Mutations in an antibody Fv modelled against an intraflagellar transport protein 88 homolog

The Fv covers a mostly helical surface of its target, a metazoan homolog of intraflagellar transport protein 88 (possibly a single domain of it). Aromatic and aliphatic side chains lie there among acidic and basic ones. All structures and binding effects described here are computed, and none has been measured.

Target sequence: MTPHYANPDTESFRYYPSNIDVIEWLGAYYIETQFCEKAIQFFERATLIQPTQVKWQLMVASCYRRSGNYQKALETYKDIHRKFPENVECLRFLVRLCTDMGLNEVQEYATKLKKVEKMKEIREQVNHFAFKKLFPSLLKPFCVIKHLF

Starting Fv: VH: DVQLQESGPSLVKPSQTLSLTCSVTGDFVFENIWSWIRKFPGNRLEYMGYVGFAGSTIYNPSLKSRISITRDTSKNQYYLDLNSVTTEDTATYYCANDLKGYWGQGTLVTVSA VL: DIVLTQSPATLSVTPGNSVSLSCRASQSVSNILHWYQQKSHESPRLLIKFASELASGIPSRFSGSGSGTDFTLSINSVETEDFGMYFCQQLSPFLSTFGGGTKLEIK

Here is the predicted structure of the unmutated complex.
Amino acid sequence: MTPHYANPDTESFRYYPSNIDVIEWLGAYYIETQFCEKAIQFFERATLIQPTQVKWQLMVASCYRRSGNYQKALETYKDIHRKFPENVECLRFLVRLCTDMGLNEVQEYATKLKKVEKMKEIREQVNHFAFKKLFPSLLKPFCVIKHLF
Amino acid sequence: DVQLQESGPSLVKPSQTLSLTCSVTGDFVFENIWSWIRKFPGNRLEYMGYVGFAGSTIYNPSLKSRISITRDTSKNQYYLDLNSVTTEDTATYYCANDLKGYWGQGTLVTVSA
Amino acid sequence: DIVLTQSPATLSVTPGNSVSLSCRASQSVSNILHWYQQKSHESPRLLIKFASELASGIPSRFSGSGSGTDFTLSINSVETEDFGMYFCQQLSPFLSTFGGGTKLEIK
Repeated sequence: MTPHYANPDTESFRYYPSNIDVIEWLGAYYIETQFCEKAIQFFERATLIQPTQVKWQLMVASCYRRSGNYQKALETYKDIHRKFPENVECLRFLVRLCTDMGLNEVQEYATKLKKVEKMKEIREQVNHFAFKKLFPSLLKPFCVIKHLF
Repeated sequence: DVQLQESGPSLVKPSQTLSLTCSVTGDFVFENIWSWIRKFPGNRLEYMGYVGFAGSTIYNPSLKSRISITRDTSKNQYYLDLNSVTTEDTATYYCANDLKGYWGQGTLVTVSA
Repeated sequence: DIVLTQSPATLSVTPGNSVSLSCRASQSVSNILHWYQQKSHESPRLLIKFASELASGIPSRFSGSGSGTDFTLSINSVETEDFGMYFCQQLSPFLSTFGGGTKLEIK
């Protein structure tokens, strides 16, 4: 019997399509046991299950970067940025990777990153203001309780 | 290489919230699974829970709904909040990456009136 | 919860002799078990990962064996710097747990 972490046919792998938390943990496990190719398989399958969750695609790029395949990592981050142009983590890694590789594209990504970070700060301030307007009584829980009774 | 450093108060009063920060250098909080572990007087270790790549969390049932583990990937930090503490929560608190086996130096938190 | 039972609780040994420490799990944990050393006022130091893999920077006198429910940490020719507490940890996507520890002390 092979250990489940070394063999994708284990009982844990048989729960793969229906248990996203196990897929996440197994991906991390395969990274730490230096089986990045298997980790990529798990994260790519997670992408099929949750295609709007950019985190899985970012972890594929991470696997390429950790294994020293910087060109493939760069290509993967660029593909992610095309699909998710406001994702801050992707832009941060593009800036870092372009800097480390000495690529002129770093200026473009750094400018985009500043713009996205500013827009997220503005959006968070607006949401906080709107929440206070809609739910001022939540700041005084005893007042809310009184109104309900 | 990878360094984890706990920070926060060393003394907390009963019924308050214990809040700790783990600052990580040499690796990315976004790309790993991060845990909080505590050691009680008498050398008993208790796993408190973890936060994963996606921000999902798994908590020790013994801590019920008192525990919250969160992260801020832009600061490369993650956090522990433990509500409604009692003197039984006095322990040395560690942040850790279990799979890599990296631990912070630990911080003693005393819960006392 | 998976309970890890470490034995003996205390092990007295003369430097130069070899010892084995036991960790027994209440159910199978495959080989996903770490061994740590912890000296007074220090954080745990990883010795063995995944039951048998020697951690980086750890002397080869340390070794780990076992899988499933029965695990052993072996120290060949104990040195004075080896005295302290030893813990096993099972890792799981649901909840990790620790053994109660074995104190290794000078005889």

Binder residues are marked HC (heavy chain) or LC (light chain), and unmarked residues belong to the target. Numbering is sequential along each chain and follows no antibody scheme. Each candidate is one mutation of the reference, the best design up to that point, and is compared with it.

1. LC P93→L replaces a CDR-L3 proline that packs against W25. The predicted effect is strongly negative, and the starting Fv remains the reference. No reliable binding pose emerges. Leucine is also nonpolar, so what is missing may be the compact ring of proline or its restraint on the backbone.

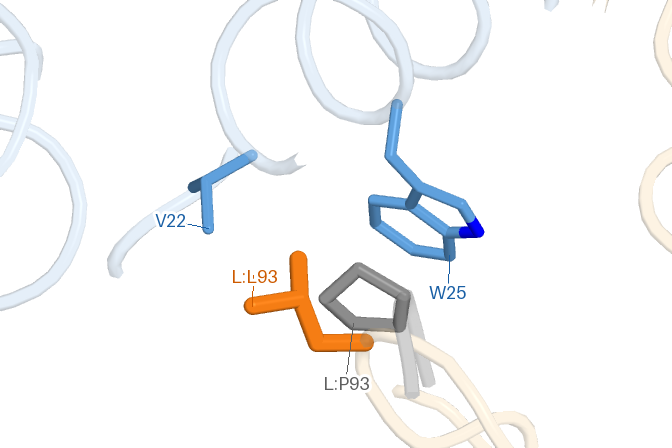
LC P93→L near V22 and W25, with the candidate laid onto the reference pose and the old side chain in gray, the new one in orange and target residues in blue. These views use one predicted model apiece and draw its polar contacts as dashes; only those that persist from model to model count as bonds in the text.

2. LC I32→V shortens a CDR-L1 side chain that also rests on W25. Predicted affinity is essentially unchanged, and the mutation is not kept. Valine touches both W25 and Y29, while HC I58 gains contact with D21. A smaller branched hydrocarbon appears sufficient beside these rings.

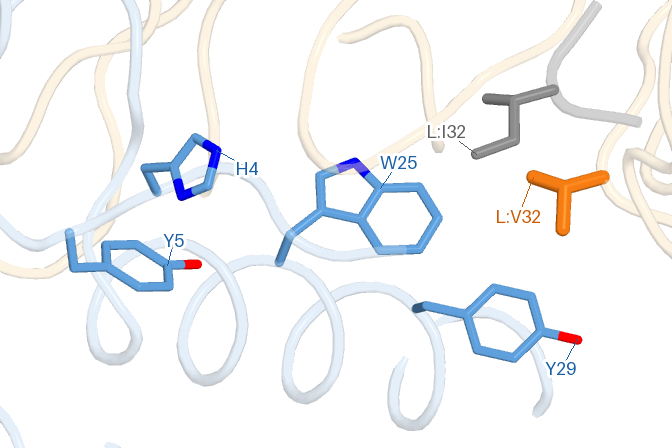
LC I32→V with H4, Y5, W25 and Y29.

3. HC E31→Y alters a CDR-H1 glutamate that forms salt bridges with R65 and R66, hydrogen-bonds to S62 and, through its backbone, to R66, and packs against M59, S62 and F93. The candidate underperforms in silico and is set aside. Tyrosine retains only the packing on M59 and F93. New contacts elsewhere with W25 and Y29 apparently cannot make up for removing a negative charge from beside the arginines.

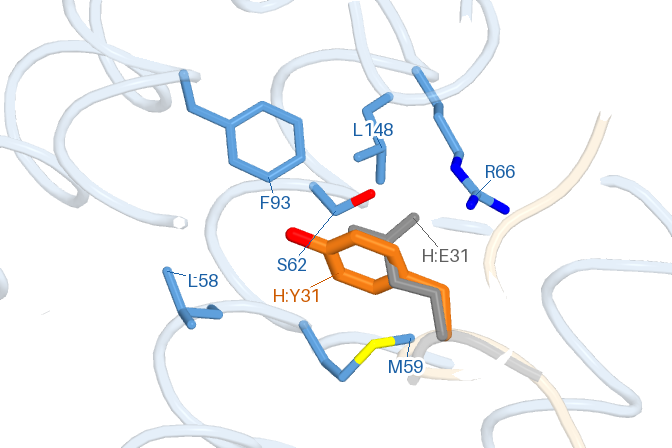
HC E31→Y with L58, M59, S62, R66, F93 and L148, the reference binder laid onto the new pose.

4. HC S56→Y puts a large ring in place of a CDR-H2 serine that hydrogen-bonds to E24. The predicted effect is neutral, so serine stays. Tyrosine packs against I20 and W56 and hydrogen-bonds to Q50 instead. HC Y50 gains contact with W25, and HC E31 no longer packs on S62. The site evidently has room, and the gains and losses may roughly cancel.

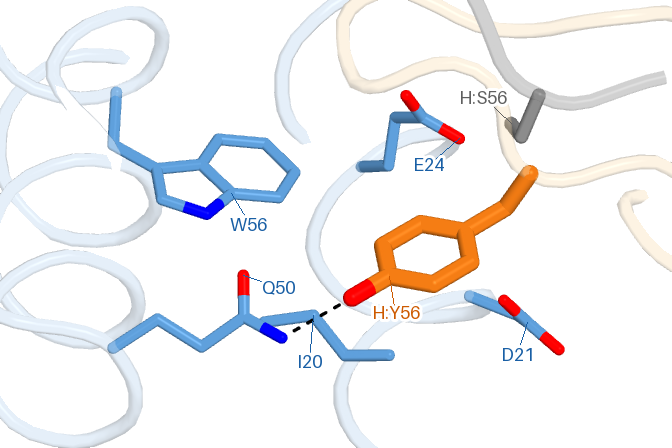
HC S56→Y with I20, D21, E24, Q50 and W56.

5. HC I33→V removes a methyl group from a CDR-H1 residue lying against W25 and A28. This is predicted to destabilize the complex severely, and it is discarded. The candidate cannot be placed on the target with confidence, leaving no contacts to explain the loss. A close fit may matter more here than at LC 32, where the same substitution is tolerated.

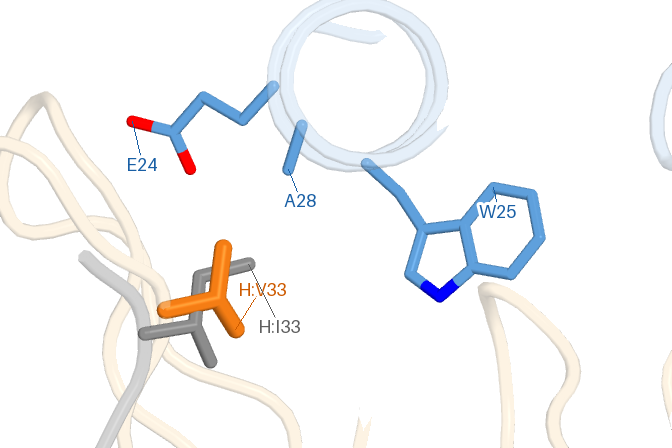
HC I33→V with E24, W25 and A28.

6. LC F50→Y adds a hydroxyl to the CDR-L2 ring that meets Y29 and T33. Predicted affinity rises, and this candidate becomes the reference. Tyrosine keeps the same partners, with no hydrogen bond seen for its hydroxyl. Elsewhere, HC D27 forms a salt bridge with R66, while the backbone bond from HC E31 to R66 is lost. The benefit may be indirect, since the local contacts do not account for it.

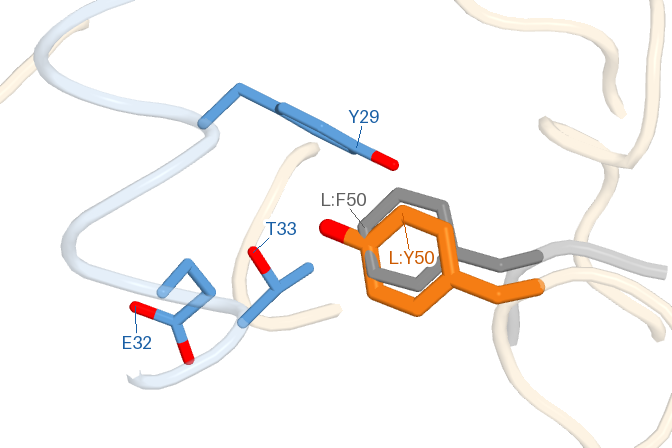
LC F50→Y with Y29, E32 and T33.

7. LC P93→R substitutes a long, positively charged side chain for the proline on W25. The candidate underperforms by a wide margin in silico, and proline is retained. Arginine only grazes A6 and W25, although the neighboring LC F94 now reaches D21 and W25. As with leucine, a likely cause is the loss of a ring that both shapes the loop and fits the tryptophan.

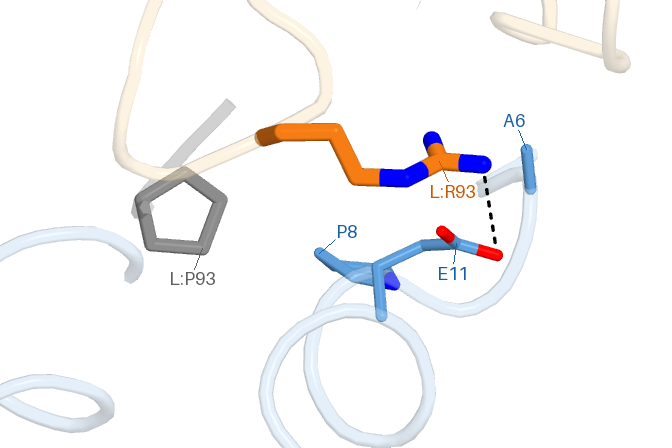
LC P93→R with A6, P8 and E11, the reference binder laid onto the new pose.

8. HC S56→G removes the serine side chain, whose hydrogen-bond partner in the current reference is D21. Predicted affinity falls, and the reference stands. Glycine makes no persistent contact with the target. Since tyrosine is tolerated, the position seems to need a side chain that can engage the target, perhaps through a hydroxyl, although the flexibility of glycine could also contribute.

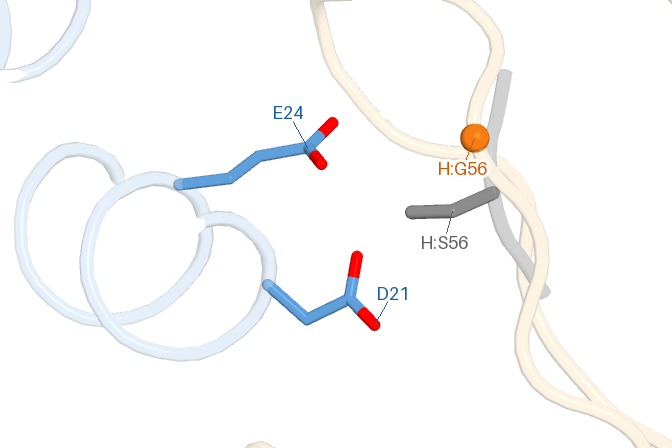
HC S56→G with D21 and E24.

9. HC T57→L changes the next CDR-H2 residue, which has no consistent contact with the target. The mutation is predicted to stabilize the complex and joins LC Y50 in a new reference. Leucine also stays clear of the target. However, HC Y50 now packs against W25, HC S56 packs against D21, and the backbone of LC S92 hydrogen-bonds to W25. A small adjustment of the loop may seat the surrounding residues better.

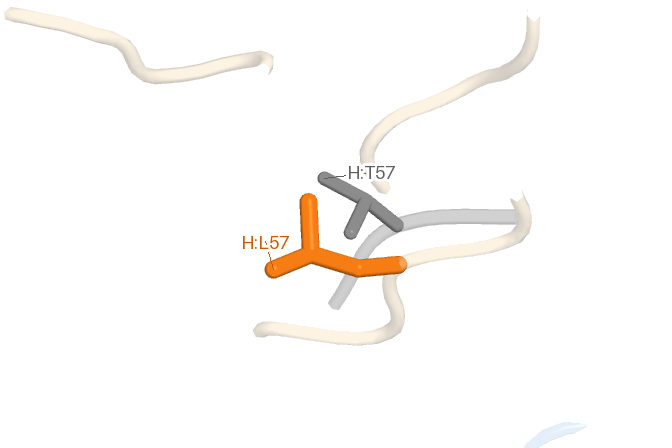
HC T57→L, with no target residue close enough to be drawn.

10. LC P93→V introduces a small branched side chain where proline now contacts V22 as well as W25. Predicted affinity falls sharply, and the mutation is dropped. As with leucine, no dependable pose is obtained. Valine is close to proline in size and is nonpolar, which points to ring shape or backbone geometry as the property that all three replacements lack.

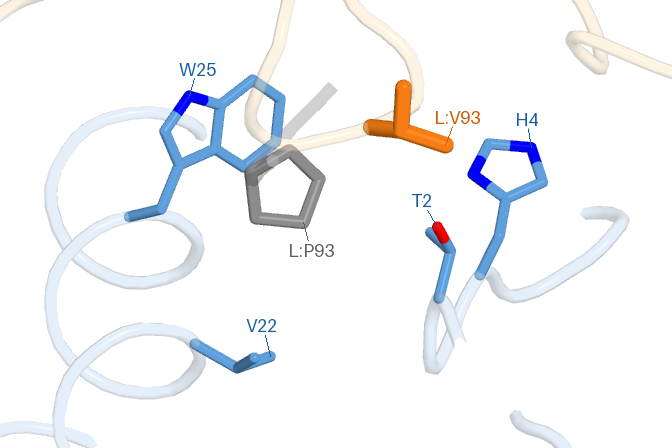
LC P93→V with T2, H4, V22 and W25, the candidate laid onto the reference pose.

11. HC E31→P replaces the glutamate that pairs with R65 and R66, hydrogen-bonds to S62 and lies against M59 and F93. The predicted effect is large and negative, so glutamate remains. The pose shifts, and proline packs against A28, I31, F43 and M59 without polar bonds. HC F28 leaves F93 and R96, and HC F53 stops packing on E24, though other contacts form. Loss of the charge probably hurts, as with tyrosine, and proline may also distort the loop.

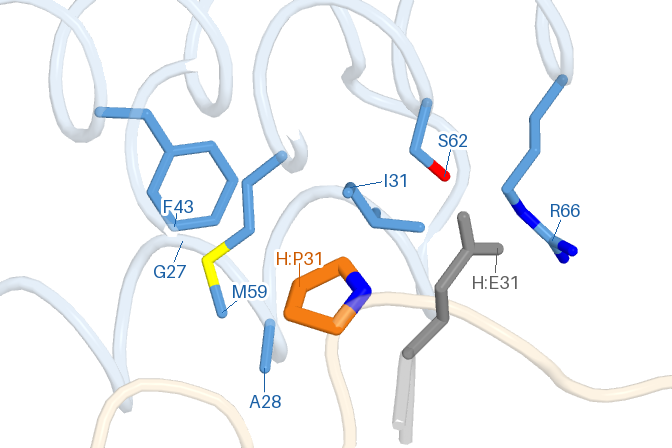
HC E31→P with G27, A28, I31, F43, M59, S62 and R66.

12. HC F53→K exchanges a CDR-H2 ring that packs against E24, F43, W56 and M59, and whose backbone hydrogen-bonds to E24. In silico the candidate greatly underperforms, and it is not adopted. Lysine preserves the bond to E24, packs on K55 and M59, and hydrogen-bonds to the K55 backbone, but it gives up F43 and W56. A flexible, charged chain is probably a poor substitute for a ring in this largely nonpolar pocket.

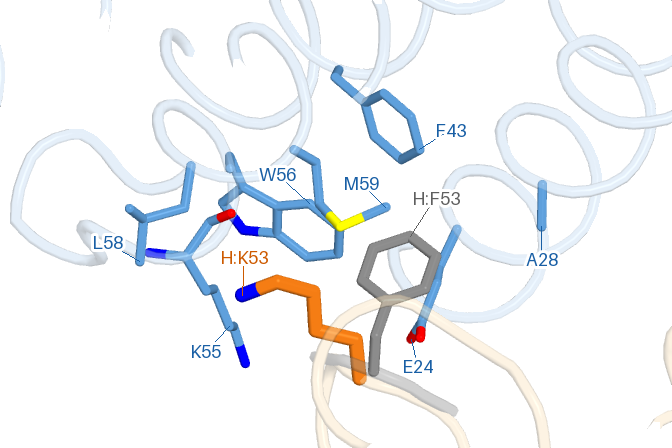
HC F53→K with E24, A28, F43, K55, W56, L58 and M59.

13. LC F94→G removes a CDR-L3 ring that has no lasting contact with the target in the reference. The candidate outperforms in silico and becomes the reference, carrying LC Y50 and HC L57 with it. The pose shifts, but glycine does not engage the target either, so direct contacts offer no explanation. Less bulk or more backbone freedom next to LC P93 may let the Fv settle more favorably.

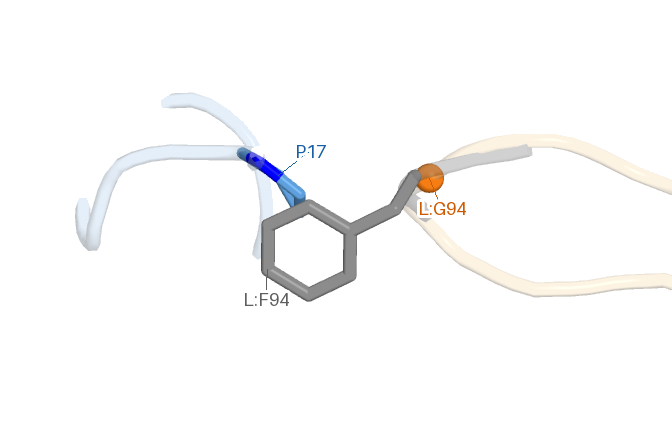
LC F94→G with P17, the reference binder laid onto the new pose.

14. LC I32→W enlarges the side chain that now lies against W25 and Y29. Predicted affinity stays about level, and isoleucine is kept. Tryptophan adds L26 to those partners, and new contacts form elsewhere with E24, W25 and Q53. Meanwhile, the hydrogen bonds from HC A54 to E24 and from HC S56 to D21 disappear, as does the packing of HC L99 on E32. The extra bulk appears to redistribute contacts without a net gain.

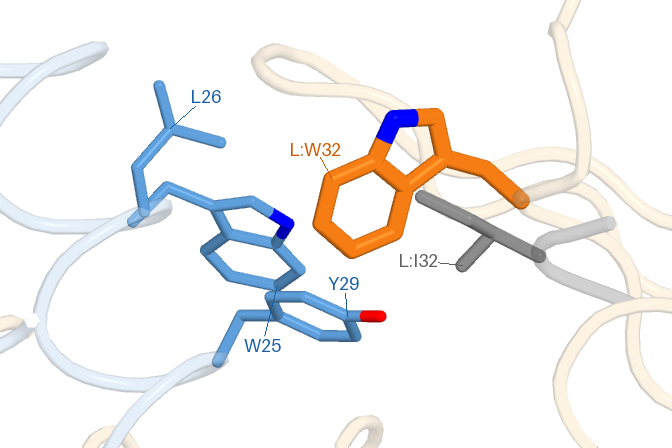
LC I32→W with W25, L26 and Y29.

The best design overall is candidate 13, which combines LC F50→Y, HC T57→L and LC F94→G. It far outperforms the starting Fv in silico, and its interface is modelled with confidence.

Final Fv: VH: DVQLQESGPSLVKPSQTLSLTCSVTGDFVFENIWSWIRKFPGNRLEYMGYVGFAGSLIYNPSLKSRISITRDTSKNQYYLDLNSVTTEDTATYYCANDLKGYWGQGTLVTVSA VL: DIVLTQSPATLSVTPGNSVSLSCRASQSVSNILHWYQQKSHESPRLLIKYASELASGIPSRFSGSGSGTDFTLSINSVETEDFGMYFCQQLSPGLSTFGGGTKLEIK

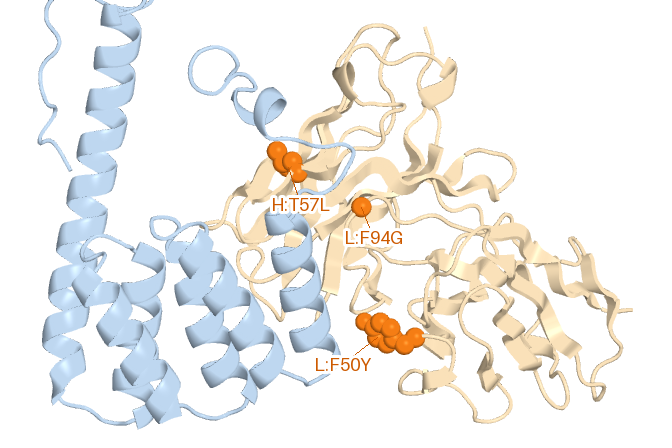
The whole final complex, with the target in pale blue, the binder in pale orange and the side chains that differ from the start as orange spheres.

The predictions favor closely fitted nonpolar side chains around W25, especially proline at LC 93 and isoleucine at HC 33. They also favor phenylalanine at HC 53 against F43, W56 and M59, and glutamate at HC 31 facing S62, R65 and R66. HC F28, HC F30 and HC L99 add packing, and HC D27 and HC K100 form salt bridges with R66 and E32, respectively, but none of these is tested by mutation.

Tyrosine is preferred to phenylalanine at LC 50, beside Y29 and T33. LC 32 accepts hydrophobic side chains from valine to tryptophan, and HC 56 accepts serine or tyrosine. Leucine at HC 57 and glycine at LC 94 are favored without contacting the target, so neighbors of contact residues deserve attention. The predictions argue against replacing LC P93, shortening HC I33, removing the charge at HC 31, putting lysine at HC 53 or reducing HC 56 to glycine.